A binder for this site on the Tat pathway signal protein from Caulobacterales had to satisfy several kinds of chemistry at once. An exposed strand edge offered backbone hydrogen bonds, while the surface around it mixed hydrophobic side chains with polar and charged groups, which are costly to bury without a partner.

Target sequence: MRRRDLLAVLALASIAPARALAEDKNKKKKSGGENYIPIDPITGTTNKGGGRRGVLSVDCGLQIDDPKLREYAEQSMPRLRAAYVQSMQTYAAGLAPGAEPNIDFIVQALQRQTDLVLKRPGAKLLMGAVVVN

Starting minibinder, 81 residues: EHLYFYFGGYSPEIRRKLIRFKDLALSYREDFSYSEIAEIYRIIFRDLLLKILGGKNTNEGLKELKDEKAREIYKKFFKEN

Computed backbone of the complex, before any changes:
Amino acid sequence: MRRRDLLAVLALASIAPARALAEDKNKKKKSGGENYIPIDPITGTTNKGGGRRGVLSVDCGLQIDDPKLREYAEQSMPRLRAAYVQSMQTYAAGLAPGAEPNIDFIVQALQRQTDLVLKRPGAKLLMGAVVVN
Amino acid sequence: EHLYFYFGGYSPEIRRKLIRFKDLALSYREDFSYSEIAEIYRIIFRDLLLKILGGKNTNEGLKELKDEKAREIYKKFFKEN
């Protein structure tokens, strides 16, 4: 067994939901070369047990094909981040010590906050790695 | 420390690149903690998606990485992609 494998033994939910993006019209990627908005990491405070605290950190960004929605999302980034931070803190505070985070749930929760803040669908949350310290 | 990689929501091509990057980064596990690997992954993930989805040819992540082995990972990944 390997120490990294043991520490990462937590199931990676490589669940690949069907591409949520509607089949875009073709090849506008160059002209819309701003379809991705990176987001600084979102953190929440966890309970490690024994009175100690830890950090849950997620890595994400938004894919938004519609230029108007993308502009609105950029203007709304402070509200988006506030919603993400609140959601992550609520989740992290309820995570039992030693429990594996439910990454699919986190993705869905952040996606829901994205849609609520932007008042419409169309901004897809893309998640990278998640760290629990 | 626990590190989790998520690949949902990506096209097969992007998913394969992310999986290859995950494997490359983990191959440096003897040099980096999981938190350090996660930071390297975050930087490359951002630049990769900016390139593929955002149409931005950027290497800003390379400037952000100070550790020479972390910079080696960055260069190896983007040289192959």

All structures and outcomes described here were computed, not measured.

The binder's first strand paired with the target's edge at Gly128, Val130 and Val132, and its second helix lay across target Tyr36, Pro38 and Asp59. Each trial made substitutions in the template, the best binder so far, which was replaced only when a variant ranked higher.

## Trial 1: G54N

G54N left the ranking about where it was. At the end of the second helix, Gly54 had made a backbone hydrogen bond with target Glu34. Asparagine instead rested against target Tyr36 and bonded to its backbone, apparently an even exchange.

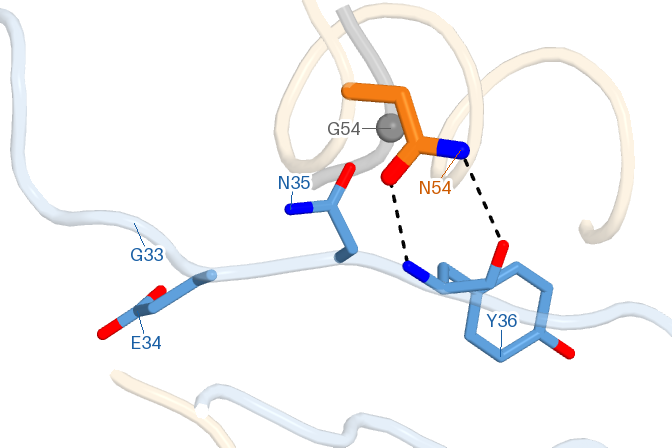
G54N near target Glu34 and Tyr36, with the old residue in gray, the new in orange and the target in blue. Dashes in these pictures mark polar contacts in a single prediction; only those that persist from model to model count as bonds in the text.

## Trial 2: F5M, A25L, R46K

Together, F5M, A25L and R46K ranked far lower. Lysine kept arginine's contact with target Pro38, methionine only grazed the target, as phenylalanine had, and position 25 stayed off the interface. The pose shifted, but these contacts did not explain the drop.

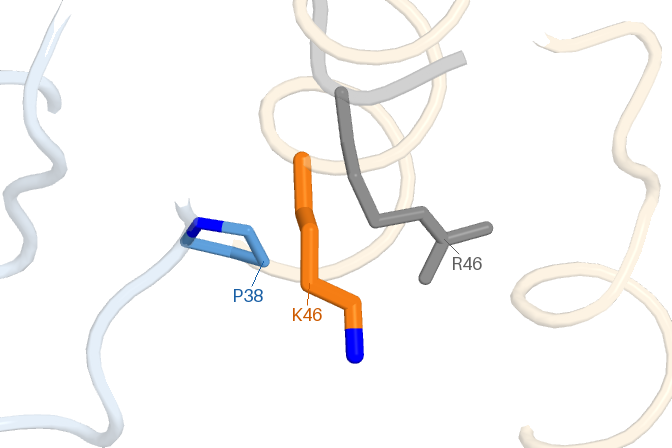
R46K beside target Pro38.

## Trial 3: R15I

R15I alone came out far behind in the prediction. Neither side chain had a lasting target contact, yet the binder moved. The first helix may have needed this arginine to support the fold or orientation.

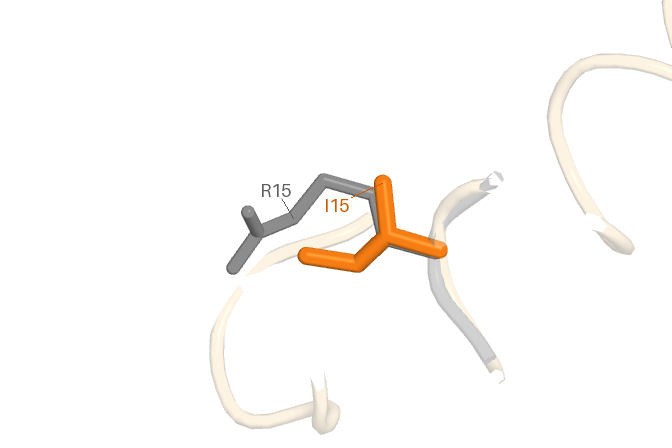
R15I, with the old binder overlaid on the new pose and no target residue near enough to draw.

## Trial 4: F45R

F45R ranked far higher and became the template. Phenylalanine, in the second helix, had lain against target Met127 and Gly128. Arginine kept the Gly128 contact, formed a salt bridge with target Asp59, and hydrogen-bonded to target Tyr36 and the Leu126 backbone. Its charged tip probably satisfied polar groups that a phenyl ring could not. The pose also adjusted, bringing binder Phe5 against target Ala129.

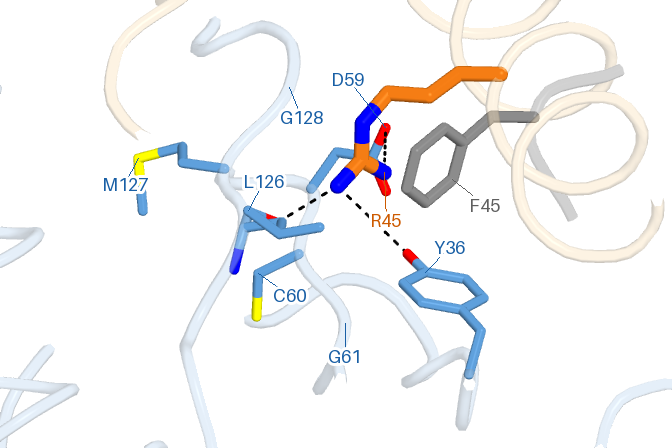
F45R among target Tyr36, Asp59, Leu126, Met127 and Gly128.

## Trial 5: F7A, E30D, R45G

The combination of F7A, E30D and R45G fell far behind in the prediction. Glycine lost all of Arg45's interactions, and the binder shifted. Binder Phe7 and Glu30 had held no stable target contacts, making R45G the likeliest cause, though it was not tested alone.

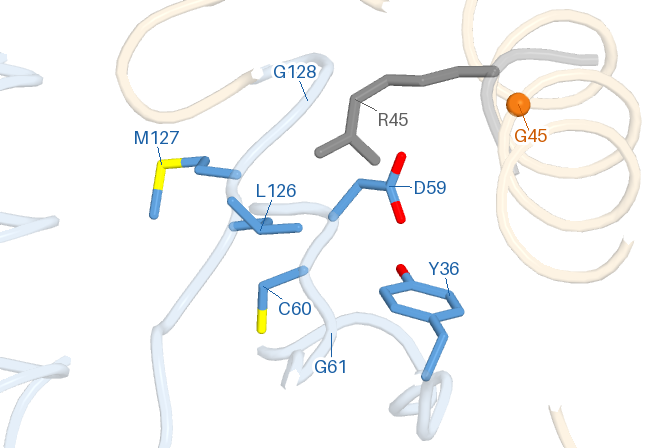
R45G near target Tyr36, Asp59 and Leu126.

## Trial 6: H2K, I19K, E30K

With H2K, I19K and E30K, the design ranked about level. Binder position 2 held target Val132 through its backbone, which lysine could do as well as histidine. Positions 19 and 30, in the first helix, remained outside the interface.

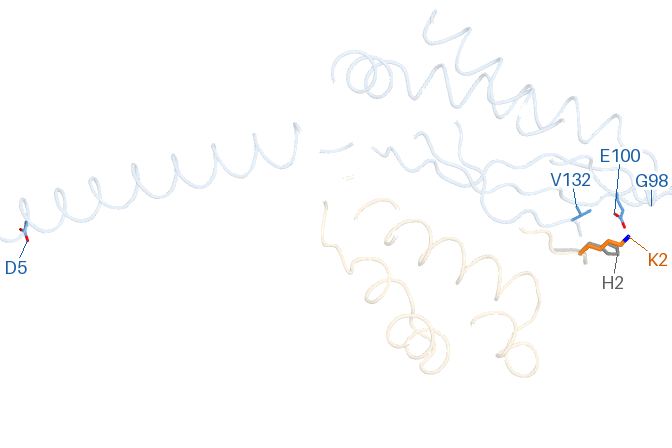
H2K near target Glu100 and Val132.

## Trial 7: L49M

L49M made little difference to the ranking. Methionine covered target Tyr36 as leucine had, suggesting that either hydrophobic side chain would serve. Binder Arg45 lost its bond to the target's Leu126 backbone at no evident cost.

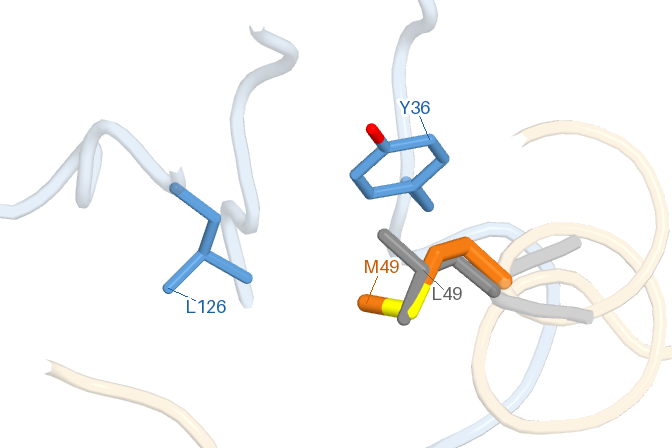
L49M beside target Tyr36 and Leu126.

## Trial 8: Y4H, S11I, L50Q

Y4H, S11I and L50Q ranked far lower, and the variant could not be placed reliably. Binder Tyr4 had touched target Pro101, Ile103 and Val130, and Leu50 had touched target Tyr36, while Ser11 had no regular partner. Making two hydrophobic contacts more polar plausibly did the harm.

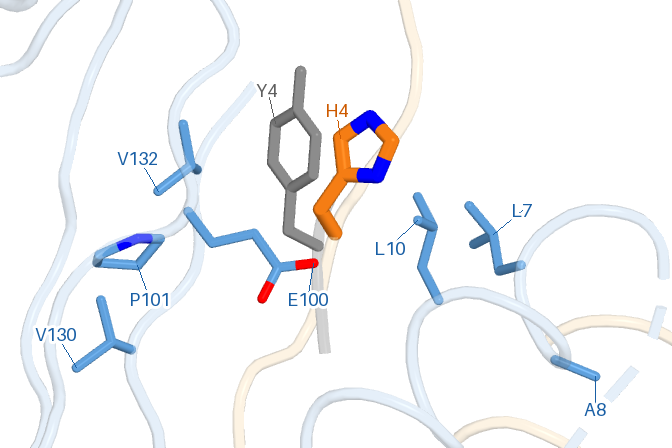
Y4H with target Glu100, Pro101, Val130 and Val132.

## Trial 9: Y34F

Y34F roughly tied with the template. Neither ring engaged the target consistently from this second-helix position, so the hydroxyl appeared dispensable.

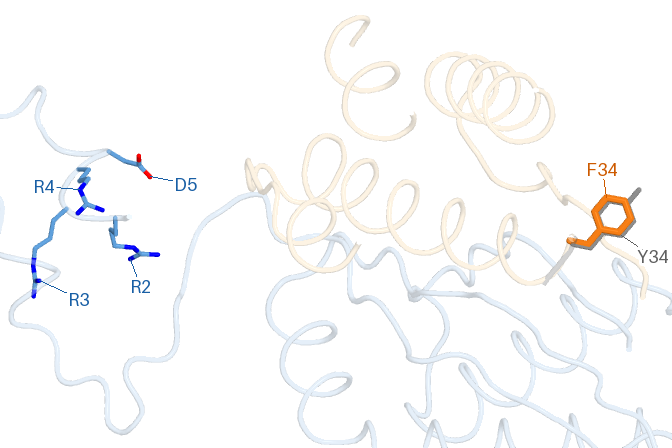
Y34F with target Arg2, Arg3, Arg4 and Asp5.

## Trial 10: H2E, Y34A, R42N

The ranking held roughly steady with H2E, Y34A and R42N. Glutamate preserved the backbone bond to target Val132, and alanine stayed off the interface. Asparagine remained against target Asp59 but traded Pro41 for contact and a hydrogen bond with Ala129. That may have offset contacts lost by binder Tyr4 and Tyr6 as the pose moved.

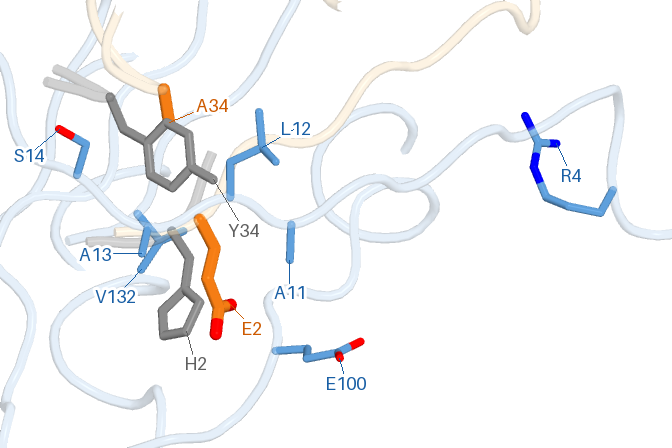
H2E and Y34A with target residues including Arg4, Glu100 and Val132.

## Trial 11: H2K, A25L, G54N

H2K, A25L and G54N came out ahead in the prediction, and all three joined Arg45 in the template. Where glycine had bonded to the backbone of target Gly33 and Glu34, asparagine bonded to that of Asn35 and Tyr36 and nestled against Glu34 and Tyr36. Binder Lys2 kept the strand pairing, and Leu25 had no persistent target contact. G54N alone had been neutral on the starting design, so the gain could not be assigned to any one substitution.

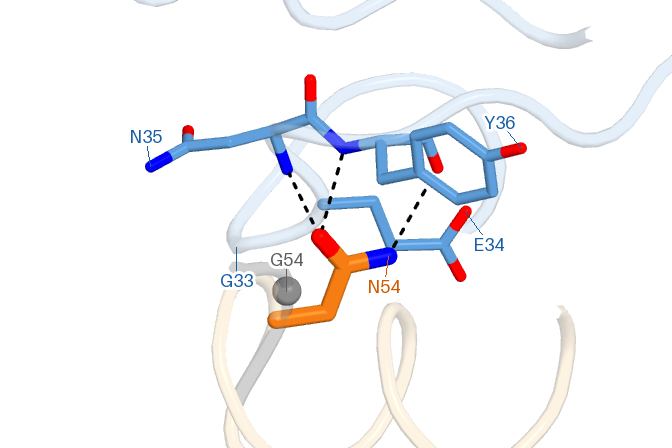
G54N beside target Gly33, Glu34, Asn35 and Tyr36.

## Trial 12: E1Y, Y4L, L49D

A variant carrying E1Y, Y4L and L49D ranked lower. Tyrosine added contact with target Val131 and leucine retained Tyr4's partners, but aspartate gave up Leu49's hold on target Tyr36. That loss may have mattered, as may the broken backbone bond between binder Tyr6 and target Gly128 in the altered pose.

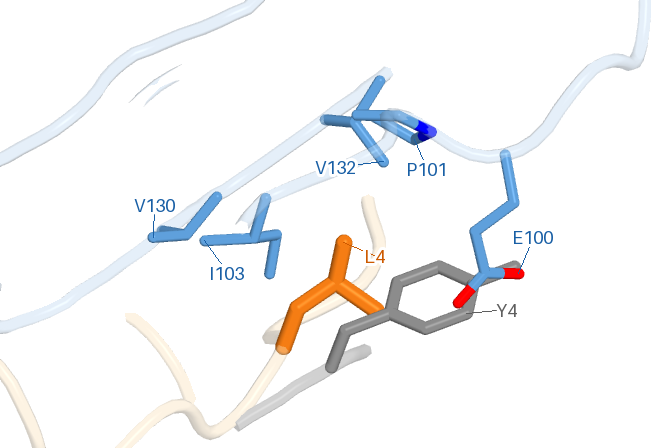
Y4L near target Pro101, Ile103 and Val130, with the old binder overlaid on the new pose.

## Trial 13: K2L, L3F, R45F

K2L, L3F and R45F put the design far behind in the prediction. Binder Leu2 kept its backbone bond, and Phe3 fitted more closely against target Ala129 and Val131. Phe45, however, retained only the contact with target Gly128. Losing arginine's polar network was the probable cause, mirroring trial 4.

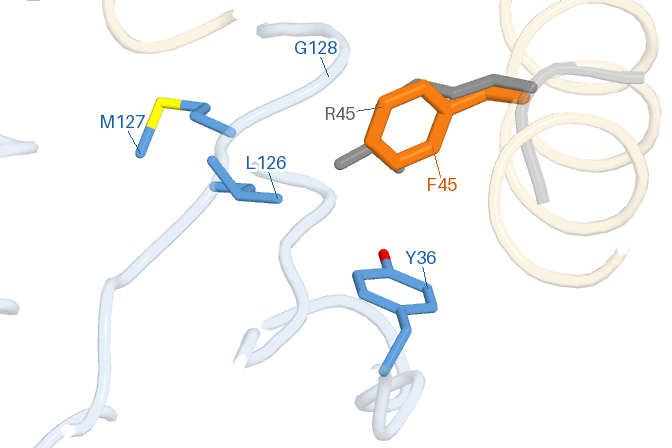
R45F near target Tyr36, Leu126 and Gly128, with the old binder overlaid on the new pose.

## Trial 14: A38P, L53Y, N54Y

A38P, L53Y and N54Y ranked far lower. Binder Tyr53 added contact with target Asn35, but Tyr54 lost asparagine's hydrogen bonds. Pro38 reached target Val131, yet proline lacks a backbone NH and may have strained the second helix. These effects could not be separated.

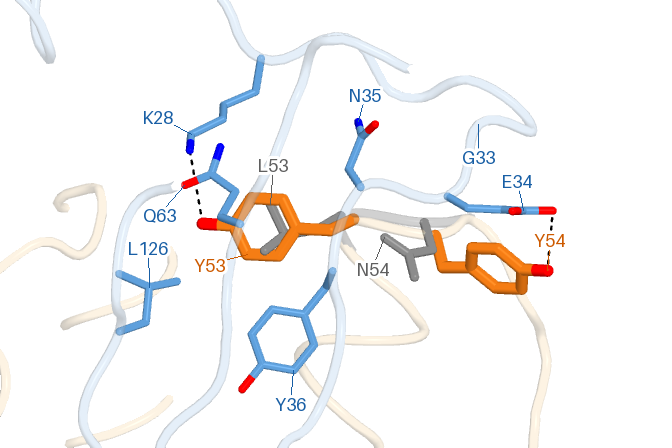
N54Y and L53Y near target Glu34, Asn35, Tyr36 and Gln63, with the old binder overlaid on the new pose.

## Trial 15: R45I, L49K, N54E

With R45I, L49K and N54E, the binder came out far behind in the prediction and had no dependable placement. All three original residues had touched target Tyr36. Isoleucine could not supply the salt bridge to target Asp59, and the two new charges may have suited this patch poorly.

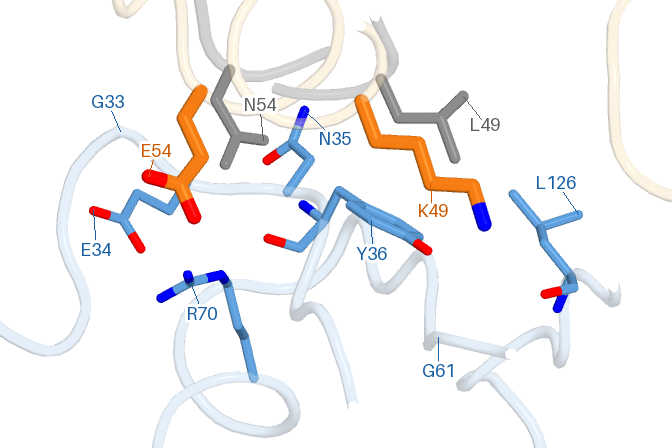
N54E and L49K near target Glu34, Tyr36 and Leu126, with the variant overlaid on the template's pose.

## Trial 16: Y10M, R42S, L49Y

Y10M, R42S and L49Y ranked lower. Binder Tyr10 had leaned on target Leu126 and Met127 and bonded to the latter's backbone, whereas methionine merely brushed them. This loss in the loop perhaps outweighed serine's new hydrogen bond to target Asp59 and Tyr49's added contact with target Leu126.

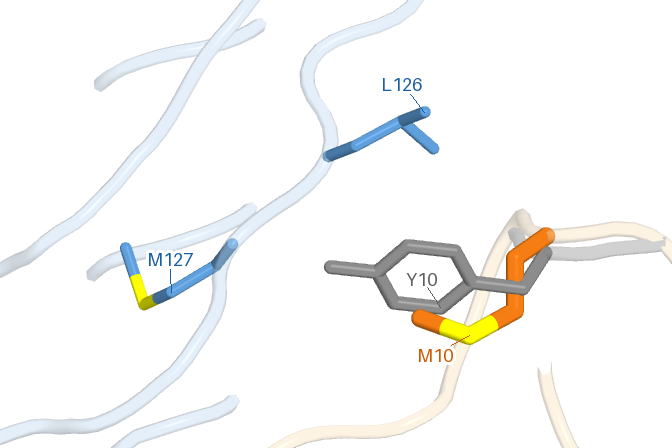
Y10M beside target Leu126 and Met127, with the old binder overlaid on the new pose.

## Trial 17: Y6K, R45Y, K56R

The design ranked far lower with Y6K, R45Y and K56R. Binder Lys6 gained a salt bridge to target Asp104 but lost the contact with Met127 and the backbone bond to Gly128. Tyr45 reproduced none of arginine's polar bonds, and Arg56 lost a faint contact with target Glu34. The other variants at position 45 pointed toward R45Y, though Y6K may have contributed.

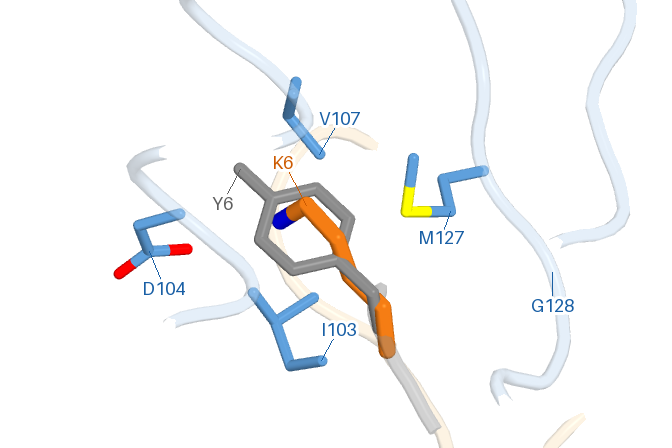
Y6K among target Ile103, Asp104, Val107, Met127 and Gly128.

## The resulting design

The best design came from trial 11 and carried H2K, A25L, F45R and G54N. It ranked far higher than the start, and its interface was predicted with confidence.

Final sequence: EKLYFYFGGYSPEIRRKLIRFKDLLLSYREDFSYSEIAEIYRIIRRDLLLKILNGKNTNEGLKELKDEKAREIYKKFFKEN

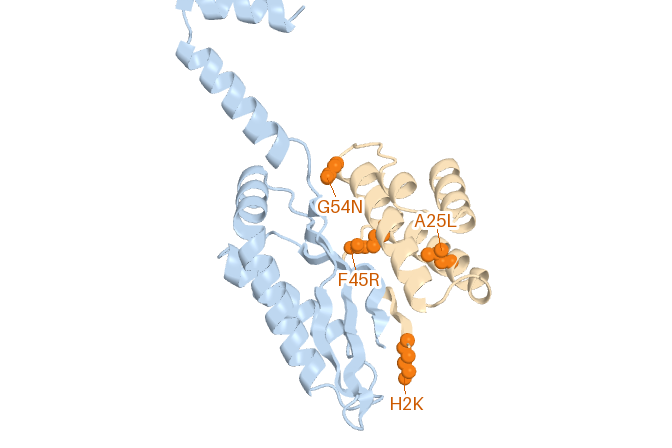
The final complex, with the target in pale blue, the binder in pale orange and side chains that differ from the start as orange spheres.

Above all, the predictions favored arginine at binder position 45, where it joined target Asp59, Tyr36 and the Leu126 backbone. Every variant that replaced it ranked far lower, although each carried other substitutions. Nearby, they favored hydrophobic side chains at binder positions 49, 50 and 53 over target Tyr36 and Pro38, with leucine or methionine serving at 49. Asparagine at 54 came out ahead only in combination.

Along the target's strand edge, the favored designs kept backbone pairing through binder positions 2, 4 and 6, with tyrosines at 4, 6 and 10 covering hydrophobic surface. Position 2 tolerated either charge. The combined trials argued, less directly, against polar replacements at the hydrophobic contacts and against proline in the second helix. The predictions also favored keeping binder Arg15 over isoleucine, so a position without target contacts was not necessarily free to change.